Target, 2-iminobutanoate/2-iminopropanoate deaminase: MQPLIHARDIQGTPHPGHYSHYALSSGLMFISGLLPVTPAGEMRNTASFAEQTSQVLANLEACLQQEGLNKHHLVMVRVYLADVGLWAEFNRLYAQWLGEWKPARAIMPVPELHYGVLLEVEATAATGR
Starting binder, a 65-residue minibinder: SEKVREALRIVAELKAIPDSLKTEGERVSIEIFENQLERNPGPDGITDEQFAFLQKMYAEIRARQ

Predicted structure:
């Protein structure tokens, strides 16, 4: 039996709740909200915004790489910021990370994020399958 | 494996320590290890880097007791 939906996890990336790191269905990859947790399992909630952003984007890239994809497969990126004042720095770091590719994007300031993190990112990618 | 067994023991002990002696980030990391070890019970259930971090966190939290 082949299920219509495949839910998968990345070794060393946290999910302290009832969810998978990403799910595949209908040629799309849906990536759960990513937090600034290191491959060693450390939650970096007190690190600088730049360090937290770097770790979250690295975790996003690791999700893609596990499925043989890269950032050019990104369709939509949704970003949750703990403070609207972080928008400009996020935008700069994000643009540096992506280069020329410009997928759909939403940036949403929120009152606070779990564990005091400064950002959380979810995304959708196209698998071409 | 001896590493996975030790990791499971450390996680169990960390969970028994009152939350007031653990930072929020440490509590999240403990849950990460618990879930990872549960989902990957074989000898590859924890990497050397992950085990070293778990041991360091354990020592730091115990020192607060």
């Amino acid at each position: 039996m082949q299920p219509l939906i495949h839910a998968r996890d990345i070794q060393g990336t946290p999910h302290p709740g009832h969810y998978s790191h990403y799910a595949l269905s209908s040629g799309l990859m849906f990536i759960s909200g990513l937090l600034p947790v290191t491959p060693a399992g450390e939650m970096r909630n007190t690190a600088s915004f730049a360090e937290q952003t770097s770790q979250v984007l690295a975790n996003l890239e690791a999700c893609l790489q596990q499925e043989g994809l890269n950032k050019h497969h990104l369709v939509m990126v949704r970003v949750y910021l703990a403070d609207v004042g972080l928008w400009a720095e996020f935008n700069r770091l994000y643009a540096q990370w992506l280069g020329e590719w410009k997928p759909a994007r939403a940036i949403m300031p929120v009152p606070e994020l779990h564990y005091g993190v400064l950002l959380e990112v979810e995304a959708t990618a196209a698998t071409g399958r | 494996s001896e590493k996975v067994r030790e990791a499971l023991r450390i996680v169990a002990e960390l969970k028994a320590i009152p939350d007031s002696l653990k930072t929020e980030g440490e509590r999240v990391s403990i849950e990460i290890f618990e879930n990872q070890l549960e989902r990957n019970p074989g000898p590859d259930g924890i990497t050397d880097e992950q085990f070293a971090f778990l041991q360091k966190m354990y020592a730091e939290i115990r020192a607060r007791q």

The target belongs to a widespread enzyme family that clears reactive imine intermediates of amino acid metabolism. The site lies on its loops: Gly12 to His18, Val37, Pro39 to Met43, Asn45, Thr46, His114 and Tyr115. Much of this surface is nonpolar, notably Pro14, Pro16, Val37, Ala40, Met43 and Tyr115, but it also offers exposed backbone for hydrogen bonds.

The starting binder uses two helices. On helix 2, Glu24 and Val28 contact the target's Tyr115, and Val28 also meets Met43; Ser29 hydrogen-bonds to the backbone of Gly41 and Met43; Glu31 rests on Pro16, and Ile32 on Pro14 and Val37; Arg39 forms a salt bridge with Asp9 and a hydrogen bond to His15. On helix 3, Glu49, Gln50 and Phe53 cover Ala40, with Phe53 reaching Gly41 and Glu42 and Gln50 hydrogen-bonding to the backbone of Pro39. All structures and binding effects described here are computed, not measured. Each variant is compared with the best design so far, the template.

The first variant, S29H/F33M/D44L, is predicted to impair binding strongly. In the template, Ser29 bonds to the target's Gly41 and Met43 backbone, Phe33 only grazes Ala40 and Gly41, and Asp44 has no lasting contact. The variant's own pose is too uncertain to read. Histidine is much larger than serine and may not keep Ser29's bonds, but the three mutations are not separated. The template stands.

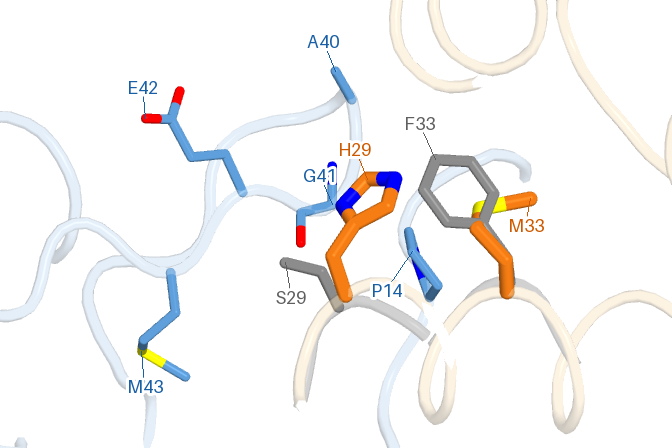
S29H and F33M near the target's Ala40, Gly41 and Met43, with the old side chains in gray, the new ones in orange and the target's residues in blue. Each close-up shows one of several predicted models, with close polar atoms joined by dashes; the text counts only contacts that most of the models share.

S29A/R39K/F53P brings a large predicted loss, so the template is unchanged. Ala29 cannot make the side-chain hydrogen bonds of Ser29, Lys39 keeps the positive charge that faces the target's Asp9, and Pro53 replaces the ring lying over Ala40, Gly41 and Glu42. Proline commonly disrupts helices, which may matter in helix 3, though no reliable pose shows what happens.

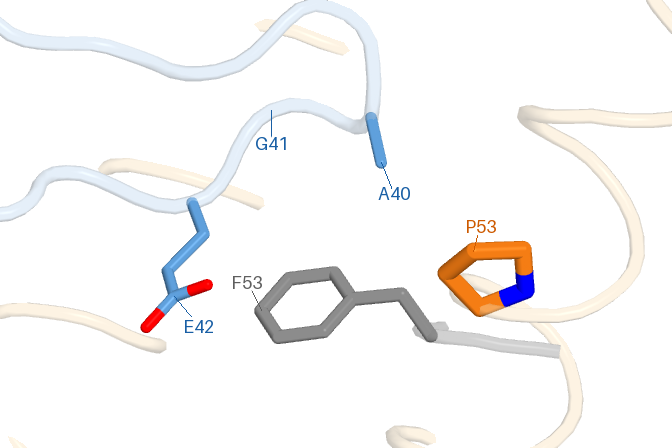
F53P beside the target's Ala40, Gly41 and Glu42.

E31D/Q36M/R39I is also predicted to impair binding, by a plain margin, and is set aside. Glu31 touches the target's Pro16, Gln36 brushes Gly12, and Arg39 pairs with Asp9 and His15. Ile39 has no charge with which to pair with Asp9, a likely cost in this arrangement. The new contacts cannot be modelled with confidence.

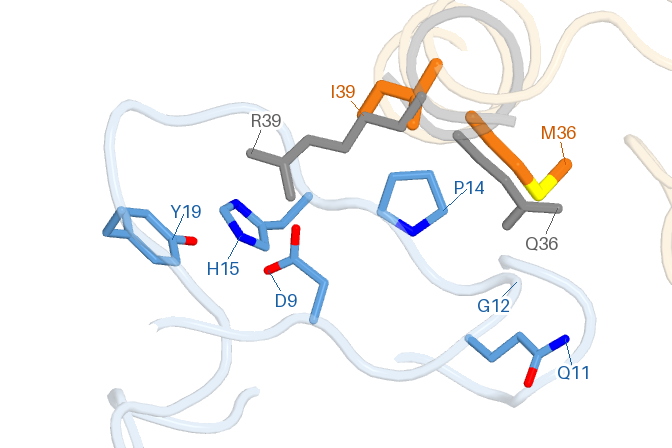
Q36M and R39I near the target's Asp9, Gly12 and His15.

With E31L/Q36R/E49R, predicted binding falls sharply, and the template is retained. Leu31 replaces an acid near the target's Pro16, Arg36 puts a charge near Gly12, and Arg49 reverses the charge of the glutamate against Ala40. That reversal may be unfavorable, but the variant's interface is unresolved and the share of each mutation is unknown.

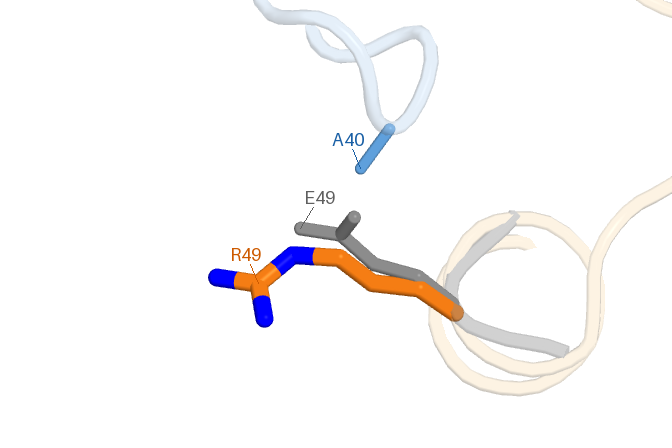
E49R at the target's Ala40, with the variant laid onto the template's pose.

E31I/R39T/F53N is predicted to bind far more weakly than the template, which carries on. Ile31 is nonpolar, Thr39 gives up the charge that pairs with the target's Asp9, and Asn53 replaces the aromatic side chain over Ala40, Gly41 and Glu42. Asparagine is smaller and more polar than phenylalanine, so it probably covers Ala40 less well. Again, no trustworthy pose is available to check this.

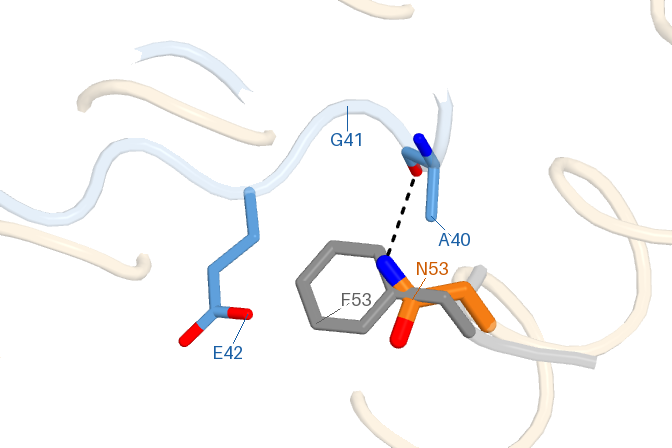
F53N beside the target's Ala40, Gly41 and Glu42.

R39E/E49Y/F53R gives another large predicted loss, and none of it is kept. Glu39 places a negative charge where Arg39 had paired with the target's Asp9, so repulsion is plausible. Tyr49 adds a ring near Ala40, while Arg53 swaps a nonpolar ring for a charge near Ala40, Gly41 and Glu42. The resulting contacts remain uncertain.

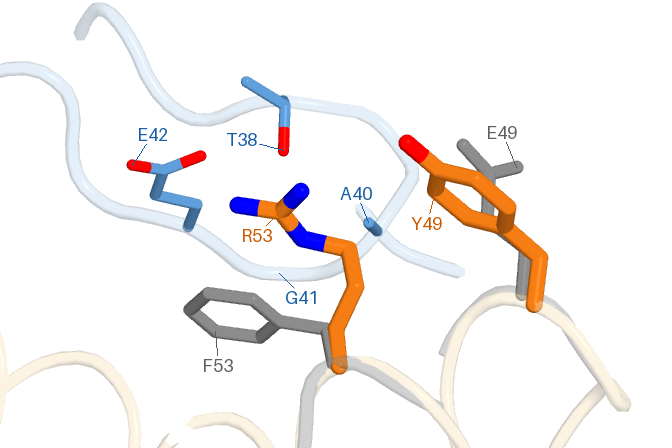
F53R and E49Y around the target's Ala40, Gly41 and Glu42, with the variant laid onto the template's pose.

E31F/I32F/R39Y is predicted to improve binding, a plain gain, and becomes the template. The binder shifts on the target. Phe31 now meets Tyr115, Phe32 spans Pro16, Val37, Met43 and Tyr115, and Tyr39 trades the Asp9 and His15 interactions for contact with Pro16 and Gly17. Val28 gains Asn45, Phe33 gains Gly41 and Glu49 gains Pro39. In exchange, Glu24 leaves Tyr115, Ser29 loses its bond to Gly41, and Gln50 loses its bond to Pro39. Three aromatic side chains probably suit this nonpolar surface, but they arrive together.

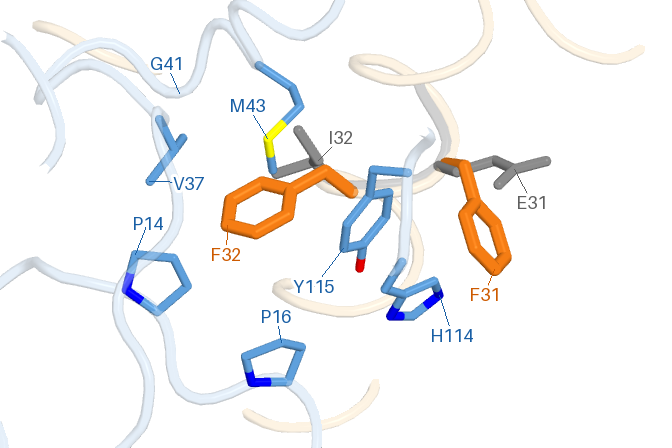
E31F and I32F near the target's Pro16, Val37, Met43 and Tyr115, with the old binder laid onto the new pose.

F31Y/Y39I/Q50N is predicted to impair binding, so the aromatic trio stays. The variant does gain hydrogen bonds: Tyr31 to the target's Pro16 backbone, Asn50 to the backbone of Gly12, Pro39 and Ala40, and Ser29 again to Gly41. But Tyr31 leaves Tyr115, Val28 leaves Asn45, Phe33 leaves Gly41, and Ile39 merely grazes His15. Losing the ring at 39 may outweigh the added polar contacts.

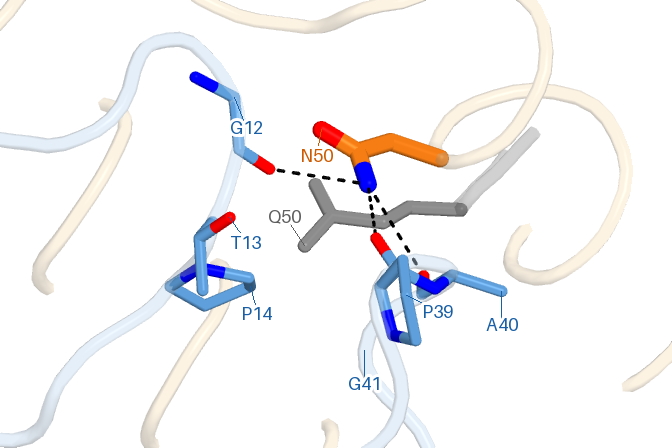
Q50N near the target's Gly12, Pro39 and Ala40.

E24I/Y39F/E49P causes a large predicted loss, and the template does not change. Glu24 touches the target's Thr46, Tyr39 lies on Pro16 and Gly17, and Glu49 contacts Pro39 and Ala40. Y39F removes only a hydroxyl, whereas E49P puts a proline in helix 3, where it may disturb the helix. The new pose is not dependable enough to settle the matter.

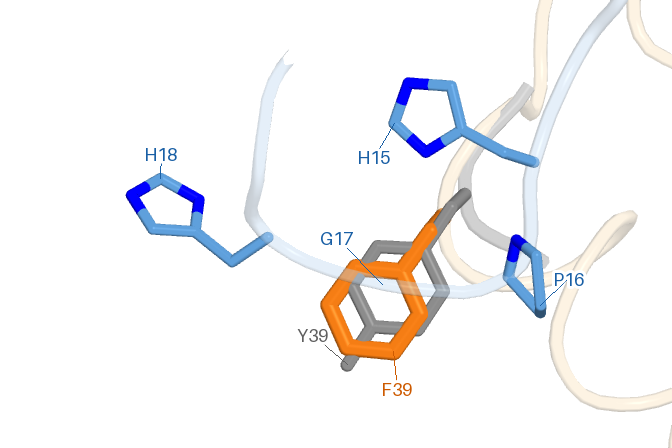
Y39F beside the target's Pro16, Gly17 and His18.

V28A/N35D/N40H is predicted to improve binding by a large margin, and all three mutations enter the template. Ala28 keeps the target's Met43 but gives up Asn45 and Tyr115. Asp35 turns a glancing touch into firm contact with Pro16 and a hydrogen bond to Tyr115. His40 settles against Pro14 and His15 and hydrogen-bonds to the backbone of His15, which Gln36 now contacts too. The new polar contacts at 35 and 40 probably help more than the trimmed valine costs.

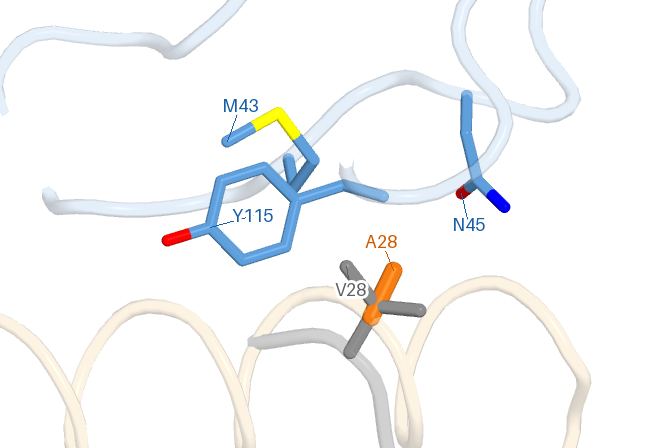
V28A near the target's Met43, Asn45 and Tyr115.

For G25A/Y39W/E49D, the prediction is a plain loss, and the template holds. Ala25 and Trp39 keep essentially the same target neighbors as before, Trp39 still lying on Pro16, Gly17 and His18. Asp49 loses Pro39 and only skims Ala40, as might be expected of a shorter side chain. That is the clearest change, though not proof of the cause.

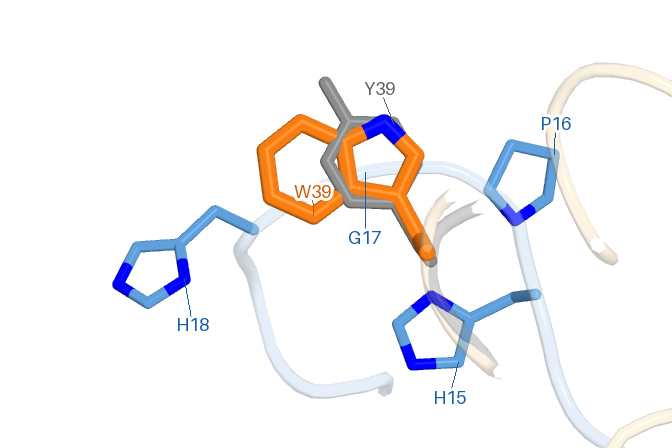
Y39W beside the target's Pro16, Gly17 and His18.

F32Y/F33L/Q50L is predicted to impair binding severely, and is dropped. Tyr32 loses the target's Pro16 but keeps Val37, Gly41, Met43 and Tyr115; Leu33 still touches Gly41; Leu50 adds Pro14. Gln36 exchanges its Pro16 contact for a hydrogen bond to the His15 backbone, and Thr47 reaches Gly12. A hydroxyl in Phe32's largely nonpolar surroundings may be costly, but these contacts do not account for so large a drop.

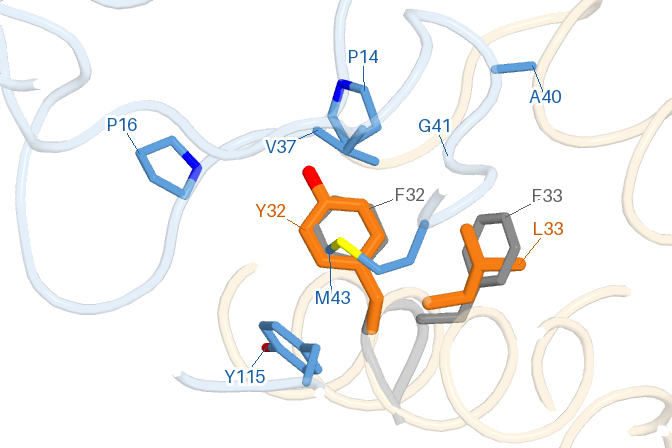
F32Y and F33L near the target's Val37, Gly41, Met43 and Tyr115.

F32L/Y39G/E49Y also suffers a large predicted loss, leaving the template as it was. Leu32 no longer reaches the target's Val37 and Gly41, Gly39 touches nothing steadily, and Phe31 loses Tyr115. Tyr49 keeps both Pro39 and Ala40. The likeliest reason is lost nonpolar coverage at 32 and 39, which this variant cannot separate.

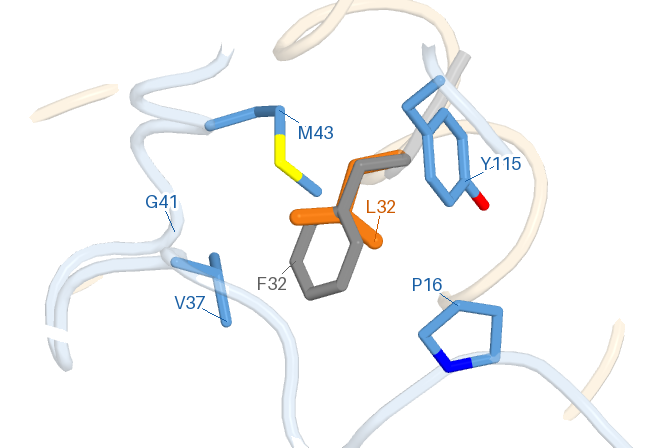
F32L near the target's Val37, Gly41, Met43 and Tyr115.

F33Y/Y39L/G45A is predicted to weaken binding plainly, and is not adopted. Tyr33 keeps the target's Gly41 and gains a hydrogen bond to the Ala40 backbone, and Thr47 gains Pro14. Leu39, however, loses His18, His40 loses its contacts with His15, and Phe53 loses Gly41; Ala45 changes little. The smaller, nonaromatic Leu39 may cover the Pro16 region less well.

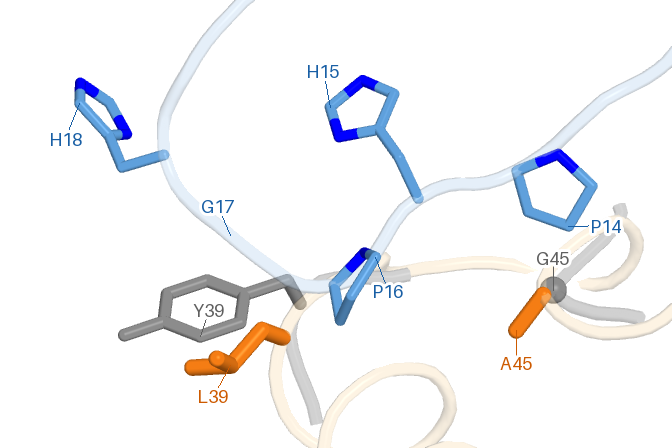
Y39L and G45A near the target's Pro14, Pro16, Gly17 and His18.

G25N/F33I/D35A yields a plain predicted loss, and the template is kept. Asn25 gains hydrogen bonds to the target's Glu42 and to the backbone of Met43, and Ala28 gains Tyr115. Ile33 only grazes Gly41, while Ala35 keeps Pro16 but cannot form the side-chain hydrogen bond to Tyr115. That missing bond may count for more than the new ones.

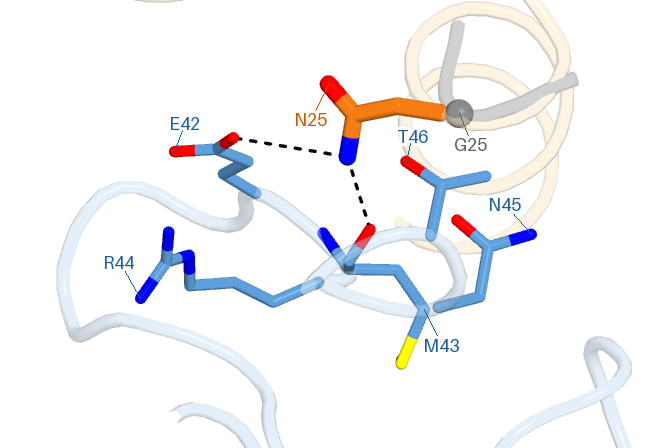
G25N near the target's Glu42 and Met43.

F32L/Q36M/T47L is predicted to impair binding by a large margin, so its mutations are not carried forward. Leu32 still touches all five of Phe32's target neighbors: Pro16, Val37, Gly41, Met43 and Tyr115. Met36 keeps Pro14 but loses His15 and Pro16, Leu47 settles on Gly12, and Glu49 loses Pro39. Leucine lacks an aromatic ring, which may matter, yet the contacts explain only part of the drop.

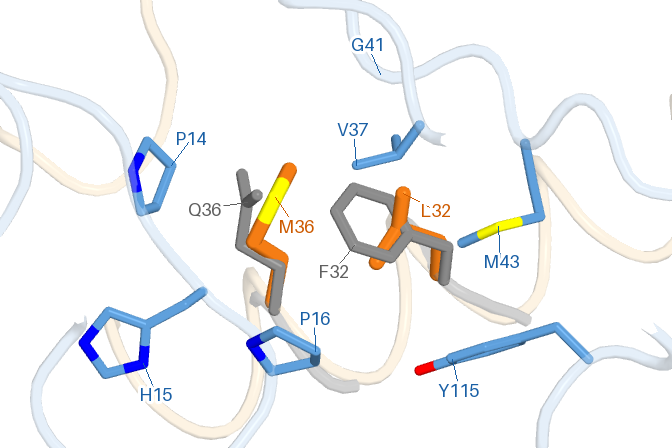
F32L and Q36M near the target's Pro14, Pro16, Val37, Met43 and Tyr115.

The overall best is therefore the variant that added V28A/N35D/N40H to E31F/I32F/R39Y, with a large predicted gain over the starting binder.
Best design: SEKVREALRIVAELKAIPDSLKTEGERASIFFFEDQLEYHPGPDGITDEQFAFLQKMYAEIRARQ

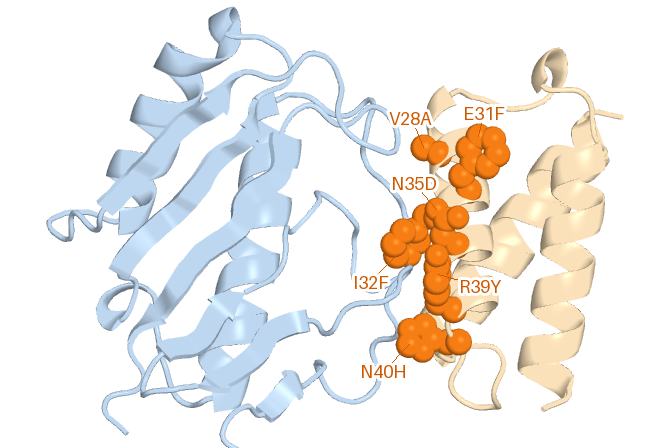
The whole complex of the best design, target in pale blue and binder in pale orange, with the side chains changed from the start (28, 31, 32, 35, 39 and 40) as orange spheres.

What does this target want from a binder? The predictions favor a broad aromatic surface on helix 2. Position 32 carries the most contact, and phenylalanine is preferred there: leucine and tyrosine appear only in variants with large losses. Tyrosine is favored at 39, where every replacement tried in the shifted pose accompanies a loss, and phenylalanine at 31, against Tyr115. Phe33 and Phe53 also look worth keeping beside Ala40 and Gly41.

Around these rings, the predictions favor well-placed polar groups: Ser29 for the Met43 backbone, Asp35 for Tyr115, His40 for His15, and glutamate at 49 beside Pro39 and Ala40. Gln36 and Gln50 are likewise best left alone, and a small alanine is accepted at 28. It seems wise to avoid proline in helix 3, polar or charged replacements for Phe53, and shrinking the side chains at 32 or 39. Extra hydrogen bonds do not reliably make up for lost contacts elsewhere. Because every variant combines three mutations, these remain preferences for whole combinations, not proven effects of single residues.